# Side-chain replacements in a nanobody against a Salinivirga sorting-domain protein

The target is the secretion system C-terminal sorting domain-containing protein from Salinivirga cyanobacteriivorans.

Target sequence: MKGKIAVNPATSVPSEPTFDFTIYPNPAPRGYVTVAVPHTDGQNKVLKLYNALGQIMRTETFSSEAITVNTGLSAGAYFITVRSGEFMRSRKLEIFR

Starting nanobody, numbered sequentially along the chain: QVQLQESGGGLVQAGGSLRLSCAVSGSFARILLTDWYRQAPGKQRELVASLEIDGDTNYADSVKGRFTITRDNAKNTVYLQMNSLKPEDTAVYYCHAFILVDLATEEFYEYWGQGTQVTVSS

Predicted complex (target, then binder):
Amino acid sequence: MKGKIAVNPATSVPSEPTFDFTIYPNPAPRGYVTVAVPHTDGQNKVLKLYNALGQIMRTETFSSEAITVNTGLSAGAYFITVRSGEFMRSRKLEIFR
Amino acid sequence: QVQLQESGGGLVQAGGSLRLSCAVSGSFARILLTDWYRQAPGKQRELVASLEIDGDTNYADSVKGRFTITRDNAKNTVYLQMNSLKPEDTAVYYCHAFILVDLATEEFYEYWGQGTQVTVSS
């Protein structure tokens, strides 16, 4: 019986954050990705793109609900942060080829 | 295997202070980006503070000037210093991070801690 680690279901899985964005395509082929931040038209947003070692590769500002970025990056794993005012979210980007 | 473990929560009177810690364990683990979120009963989870790799910080308006996020790379630990606490700060606080787990393959993953309860009494 019971070598079981106790799990608190109500506290073990946080709900989704209210601020979010999508990246497509993801995985991305060469060149371009689109980052969509629904319901944020007119809000000033800052996008940062990092490589797996934490070096910043791109910074973009935009106010539309979406931005298309020519990454110019080699294949690998990256992550993107998007900030809008006090809100921020981070997501993984995979680039192939 | 990499894990995040929050600590430092508890019961505190309004106006008091707590420091939350988020310790990252594993044979190799490098914190790339880290945040604190909180969730009060019946509310959606909200971002409290973020610390990007370049040192840039972001805070929810409700905590600006009272909370400070920091990182100790030698201890692989992230802190949230919470001053001038209010009953409205009562929530479960979650550490969140992207962590590099293998330098040679450049593998990194997203991790969430299990949460630590903060209760601020009036």

All structures and binding effects here are computed predictions that only experiments could confirm.

## CDR2 and the aromatic residues of CDR3

Candidate 1 changes the binder from D to E at position 54 and from F to Q at position 98. Set against the starting sequence, which is the initial working design, its predicted binding is inferior. Binder D54 originally forms a salt bridge with target K48, while binder F98 rests against target F79, S90 and R91. The candidate cannot be placed reliably on the target, so either the longer acid or the missing ring could be responsible.

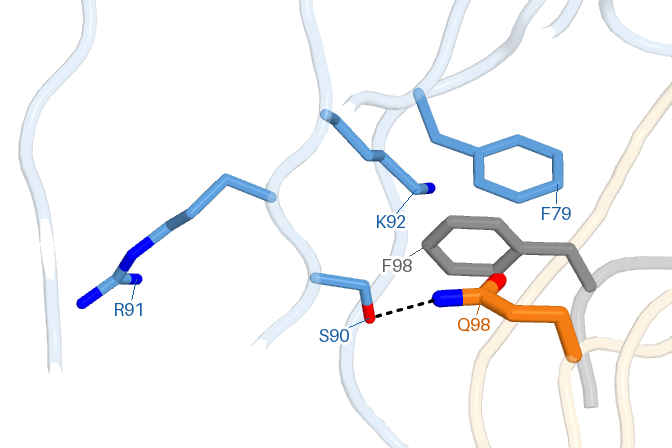
F to Q at binder position 98, with the old side chain gray, the new one orange, and target F79, S90, R91 and K92 blue. Only one of the repeated predictions is pictured each time, with dashes for its possible hydrogen bonds; only those that persist from model to model count as bonds in the text.

Candidate 2, with I to L at position 53 and F to V at position 98, is predicted to bind less tightly than the working design. Binder I53 lies against target Y50, G54 and F79, the last of which also meets binder F98. Both replacements remain hydrophobic, suggesting that shape matters here, although no dependable model of the complex is available to test this.

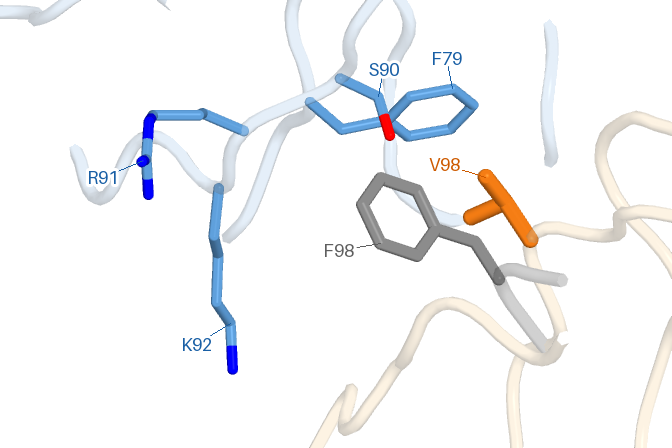
F to V at binder position 98, beside target F79, S90, R91 and K92.

In candidate 3, L to I at position 103 and F to G at position 108 are expected to make the binder less potent. Binder L103 only grazes target L53, whereas binder F108 nestles among target A52, A77, Y78, F79 and K92, and its backbone hydrogen bonds to that lysine. Glycine removes the ring and may loosen the loop. That is the likelier cause, but the replacements are not separated and the new arrangement is uncertain.

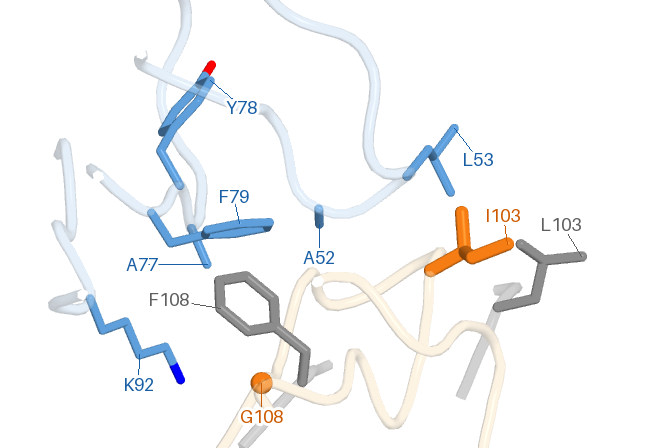
F to G at binder position 108 and L to I at position 103, overlaid on the earlier pose near target A52, L53, Y78, F79 and K92.

## CDR1 and the acidic side chains

Candidate 4 combines L to M at position 32 with Y to N at position 109 and, as modelled, probably binds better than the working design. Binder L32 touches only target F79, while the longer, flexible methionine also reaches target Y50. Binder Y109 brushes target K92, and its replacement has no lasting partner. The nanobody shifts, giving up some framework contacts as its R30 meets target L53 and hydrogen bonds to the backbone of target A52. Fuller coverage of this patch may explain the gain, though neither replacement is tested alone. Both enter the working design.

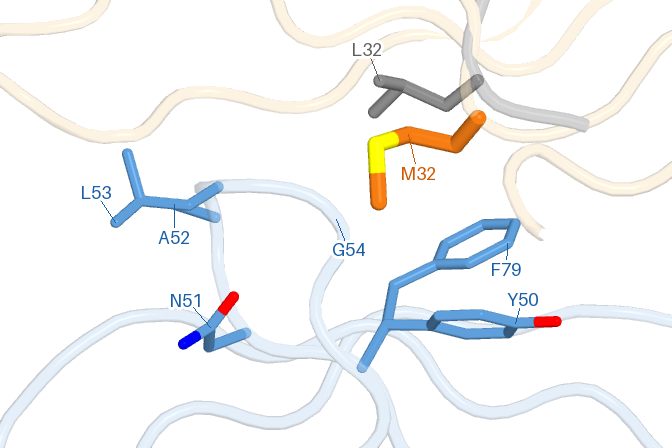
L to M at binder position 32, near target Y50, A52, L53 and F79.

Candidate 5 carries E to D at position 110, and its computed binding is inferior to that of the new working design. Either acid only skims target R89, so local contacts do not explain the result. The pose moves: binder E106 gains a backbone hydrogen bond to target K92, but binder L33 leaves target F79 and binder N58 loses its bond to the backbone of target E86.

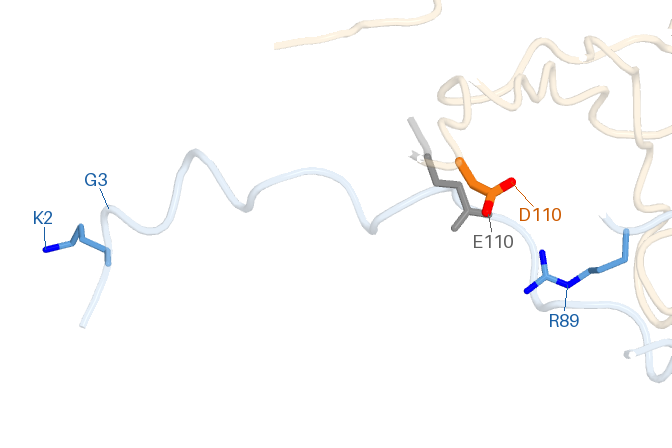
E to D at binder position 110, with target K2, G3 and R89.

Candidate 6, with D to W at position 54, is predicted to bind far less tightly. In the working design, binder D54 pairs with target K48, hydrogen bonds to target Y50, and fits against that tyrosine and target I56. Tryptophan removes the charge and adds considerable bulk, and no credible bound arrangement emerges. The site appears to suit a compact acid.

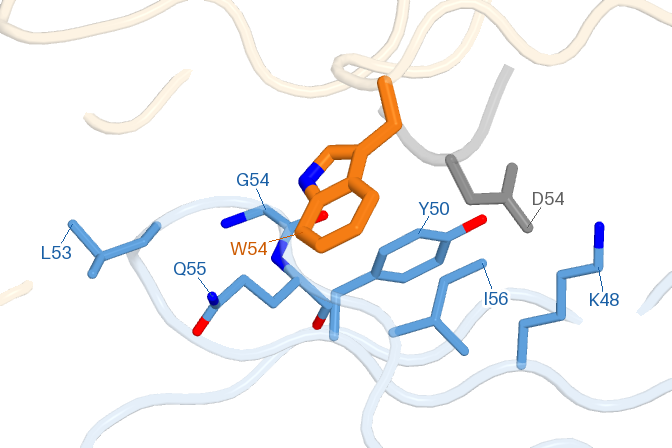
D to W at binder position 54, near target K48, Y50 and I56.

## Target F79 and its surroundings

In candidate 7, M to F at position 32 and F to Q at position 98 are expected to leave the binder about equally potent. Binder F32 keeps methionine's contacts with target Y50 and F79 and extends to target N51, A52 and G54. Binder Q98 still touches target F79 and adds a hydrogen bond to target S90. However, the pose shifts, and binder F108 loses both its contact with target Y78 and its backbone bond to target K92. Gains and losses may cancel, and neither replacement is kept.

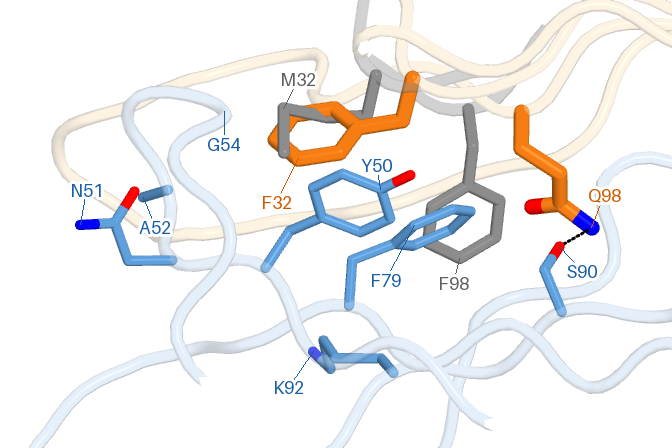
M to F at binder position 32 and F to Q at position 98, with target Y50, A52, F79 and S90.

Candidate 8 makes one replacement, E to L at position 106, and by prediction probably binds far worse. Binder E106 touches target A52 and hydrogen bonds to the backbone of target A77. Leucine leans on A77, but its side chain cannot accept a hydrogen bond. The backbone bond from binder F108 to target K92 also disappears, suggesting that the glutamate helps hold this stretch of CDR3 in place.

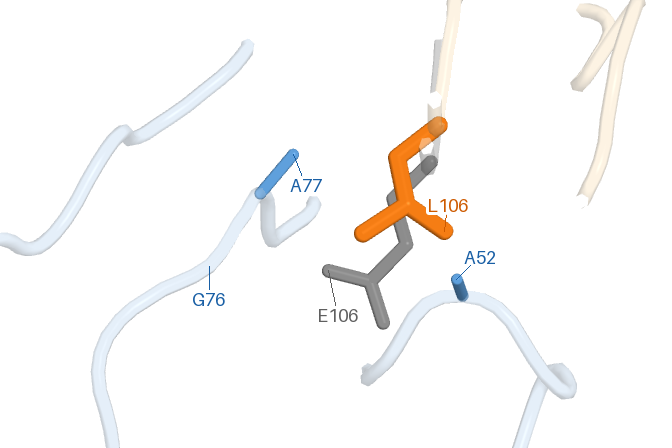
E to L at binder position 106, beside target A52, G76 and A77.

Candidate 9 pairs N to Q at position 58 with F to L at position 98, and its modelled binding is inferior to the working design's. Binder Q58 preserves asparagine's interactions with target R83 but loses the hydrogen bond to the backbone of target E86. Binder L98 still meets target F79. As the pose shifts, binder R30 lets go of target A52 and L53, and binder E46 approaches the like charge of target E86. The cost may therefore be spread across the interface.

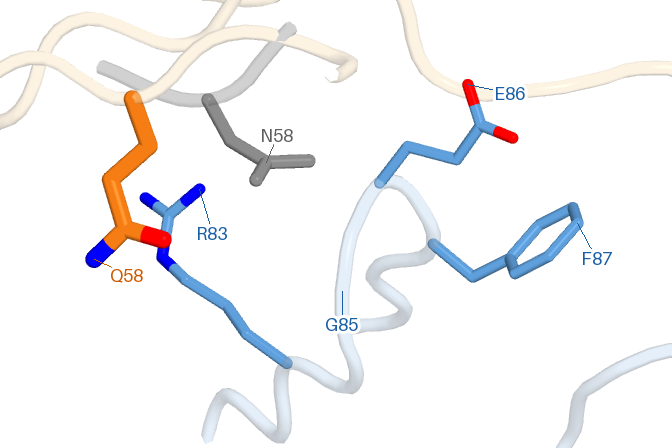
N to Q at binder position 58, beside target R83, G85, E86 and F87.

Candidate 10, with D to E at position 54 and E to D at position 110, is predicted to bind much less tightly. Both charges are conserved, yet no trustworthy pose results. Shortening binder residue 110, near target R89, is already unfavorable in candidate 5. Lengthening binder residue 54 may add to the penalty by disturbing its fit against target K48, Y50 and I56.

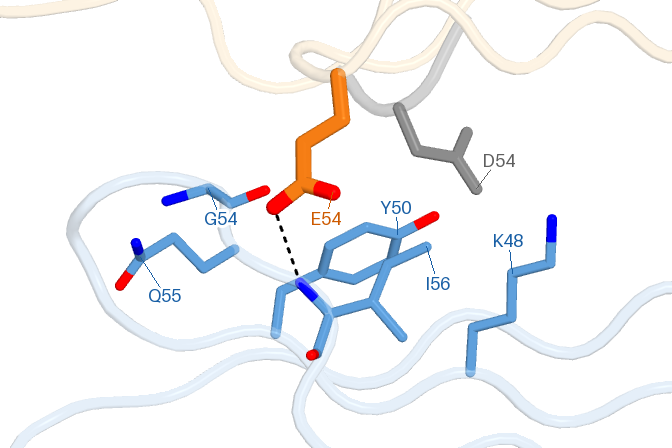
D to E at binder position 54, near target K48, Y50 and I56.

In candidate 11, L to W at position 33 and D to S at position 56 are expected to make the binder far less potent. Binder L33 sits against target F79, and binder D56 forms a salt bridge with target K48. Tryptophan may crowd the first site, while serine cannot supply the charge at the second. Without a reliable structure, the two effects cannot be told apart.

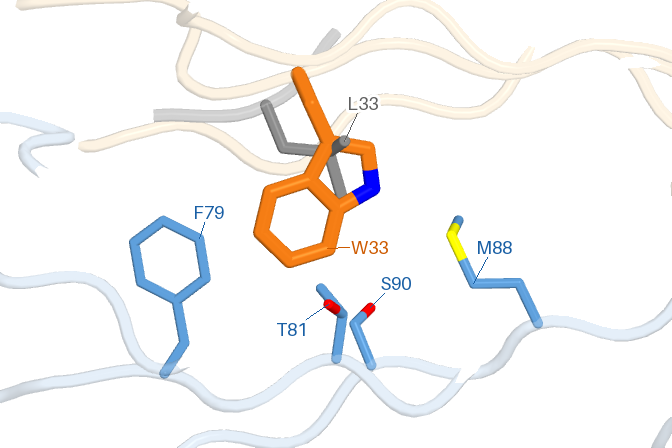
L to W at binder position 33, with target F79, T81, M88 and S90.

Candidate 12 combines F to E at position 98 with F to A at position 108 and, as computed, probably binds far worse. Both binder rings contact target F79, and F108 also covers the neighboring surface from target A52 to K92. Removing them strips away hydrophobic packing and may leave a charge against an aromatic face. This remains an inference, since the candidate's position on the target is unresolved.

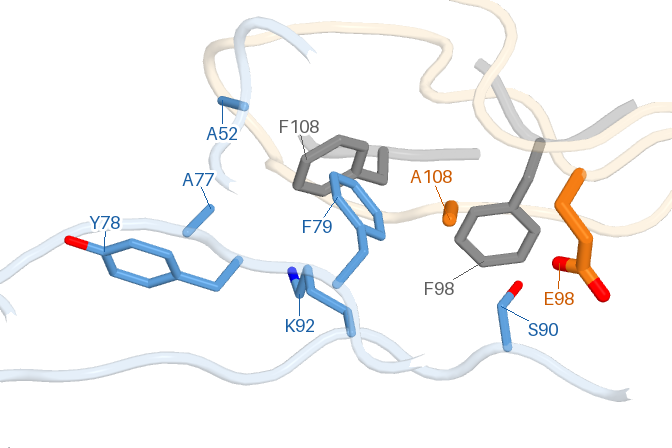
F to A at binder position 108 and F to E at position 98, near target A77, Y78, F79, S90 and K92.

## CDR1 positions 32 and 33 and their neighbors

Candidate 13 carries M to F at position 32 and D to S at position 102. Set against the working design, its predicted binding is superior. Where methionine meets target Y50 and F79, the broad ring also covers target N51, A52 and G54. Binder residue 102 has no persistent contact before or after. A shift brings binder R45 against target P14 and lets binder N58 hydrogen bond to the backbone of target G85. The ring offers the more visible explanation, but it makes the same contacts in candidate 7 without a net gain, and serine could contribute indirectly. Both replacements are carried forward.

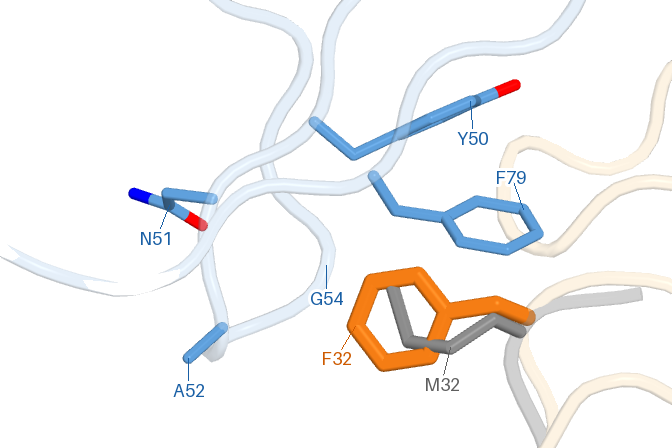
M to F at binder position 32, among target Y50, N51, A52, G54 and F79.

Candidate 14, with L to F at position 33 and D to S at position 56, is predicted to bind far less tightly than this working design. Binder L33 now touches target F79 and M88, while binder D56 still pairs with target K48. As in candidate 11, enlarging one and neutralizing the other yields no convincing complex. Both candidates share the serine, so they do not establish that position 33 rejects a ring.

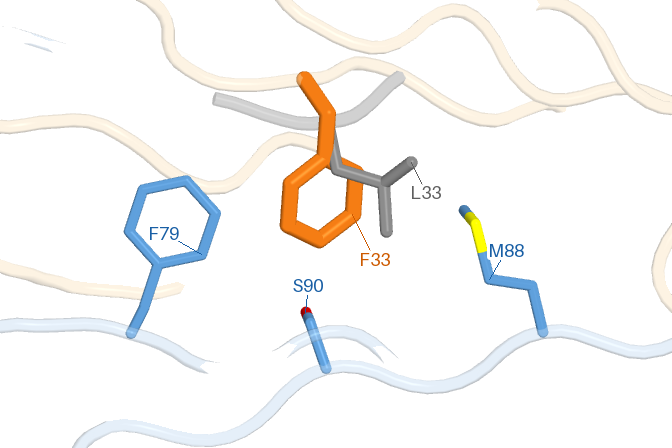
L to F at binder position 33, beside target F79, M88 and S90.

In candidate 15, F to M at position 32 and I to L at position 53 are expected to reduce binding potency sharply. Binder M32 keeps only target F79 from the ring's broad footprint. Binder L53 retains isoleucine's contacts with target Y50 and G54 and adds target F79, but binder R30 loses its hold on target A52 and L53. Poorer coverage of this target loop is a plausible cause, to which either replacement may contribute.

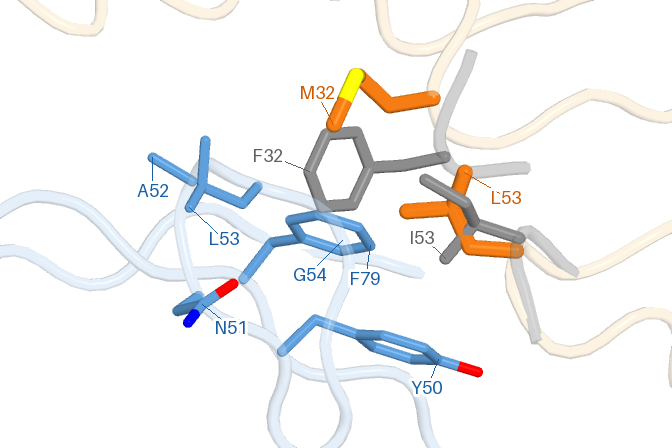
F to M at binder position 32 and I to L at position 53, near target Y50, A52, G54 and F79.

Candidate 16 introduces F to E at both position 32 and position 98 and, by prediction, probably binds far worse. Binder F32 covers target Y50 and the adjoining loop, binder F98 reaches target S90, and both meet target F79. No well-defined pose remains. Burying carboxylates around this largely nonpolar patch would probably cost them their hydration with little in return.

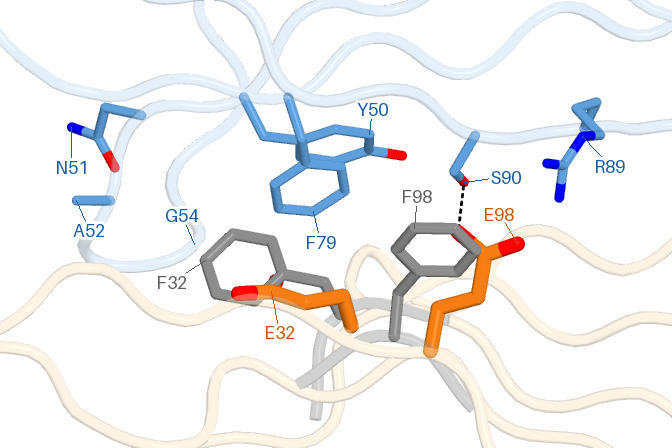
F to E at binder positions 32 and 98, with target Y50, A52, F79, R89 and S90.

## The surface at target S90, Y50 and K48

Candidate 17 carries F to H at position 98, and its computed binding is superior to the working design's. Histidine preserves the packing against target F79 and S90 while adding a hydrogen bond to the serine. Elsewhere, binder E110 gains a salt bridge with target R89 and binder E106 a backbone bond to target K92, although some CDR3 packing on target A52 and A77 is lost. A flat ring with polar nitrogens seems well matched to a site between an aromatic ring and a hydroxyl. The replacement, here tested alone, joins the working design.

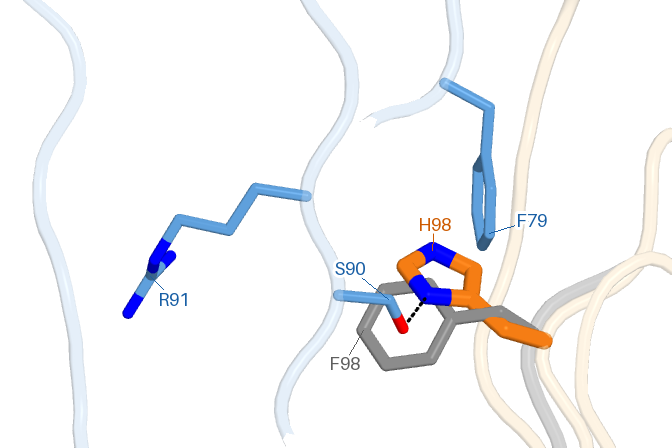
F to H at binder position 98, beside target F79, S90 and R91.

Candidate 18, with F to Y at position 32 and I to F at position 53, is predicted to bind much less tightly. Binder Y32 keeps most of the ring's packing and hydrogen bonds to the backbone of target N51, A52 and G54. Binder F53 retains target G54 but loses target Y50. The new bonds may fail to repay the burial of a hydroxyl, or the larger residue 53 may fit poorly; the contacts do not decide between these readings.

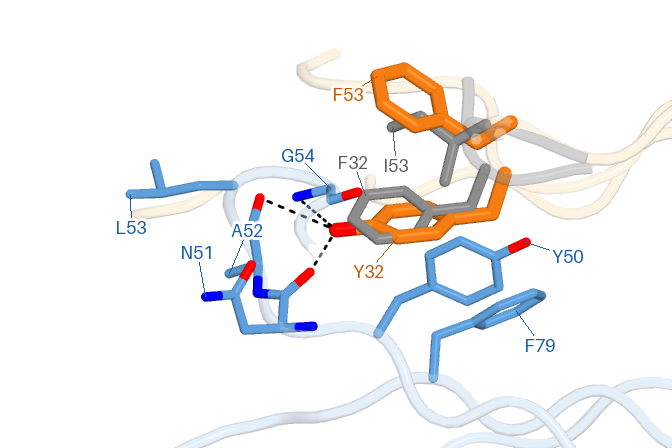
F to Y at binder position 32 and I to F at position 53, near target Y50, N51, A52 and G54.

In candidate 19, D to E at position 54 alone is expected to make the binder far less potent. Glutamate keeps the salt bridge with target K48 and the hydrogen bond and packing with target Y50, and it also reaches target I56. The pose shifts, and binder N58 gains a bond to target R83. These contacts do not explain the loss, although the longer side chain might maintain them only at a cost in strain or flexibility.

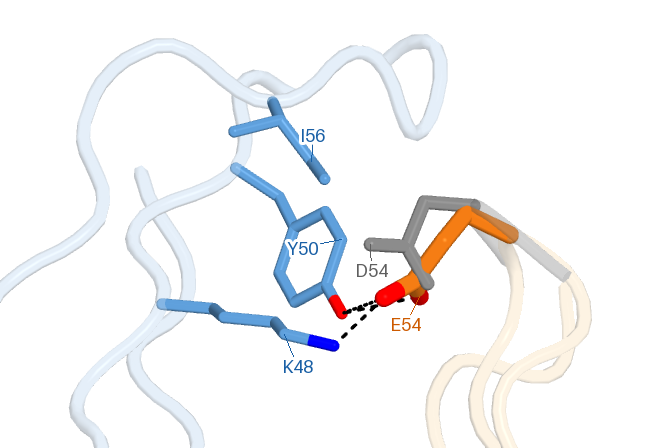
D to E at binder position 54, beside target K48, Y50 and I56.

## The interface as a whole

The best design is candidate 17, which is predicted to bind far better than the starting nanobody. It carries L to F at position 32, F to H at position 98, D to S at position 102 and Y to N at position 109.

Final sequence: QVQLQESGGGLVQAGGSLRLSCAVSGSFARIFLTDWYRQAPGKQRELVASLEIDGDTNYADSVKGRFTITRDNAKNTVYLQMNSLKPEDTAVYYCHAHILVSLATEEFNEYWGQGTQVTVSS

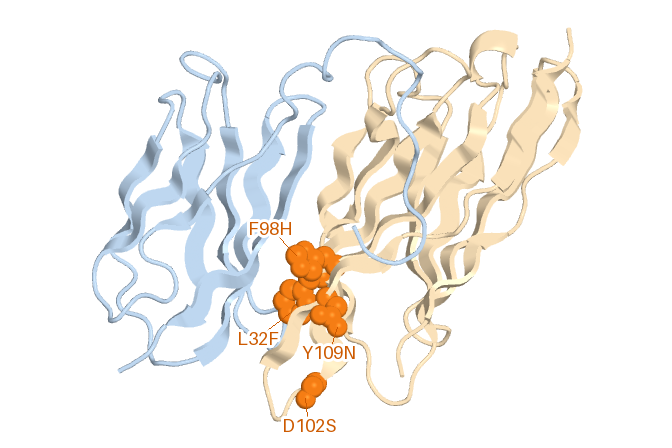
The final complex, with the target pale blue, the binder pale orange, and side chains that differ from the start as orange spheres.

The predictions favor a binder that covers target Y50, F79 and the loop from N51 to G54 with well-fitted nonpolar side chains. On the binder, this means phenylalanine at positions 32 and 108, supported by L33 and I53, although the evidence for each comes from paired replacements. At position 98 they favor histidine, which combines ring packing with a hydrogen bond to target S90. Binder S102 and N109 make no steady contacts, and their individual value is unknown.

Around this patch, the predictions favor polar groups of a particular reach. Binder D54 faces target K48 alongside binder E52 and D56, binder E106 bonds to the backbone of target A77, and binder E110 pairs with target R89. They disfavor a longer or bulkier residue at position 54, a shorter acid at 110 and leucine at 106. They also disfavor combinations that remove the ring at 108, place acids against target F79, or enlarge residue 33 while neutralizing residue 56. On this surface, neither conserving a charge nor adding hydrogen bonds is enough to preserve predicted binding, and side-chain length and shape appear to matter as well.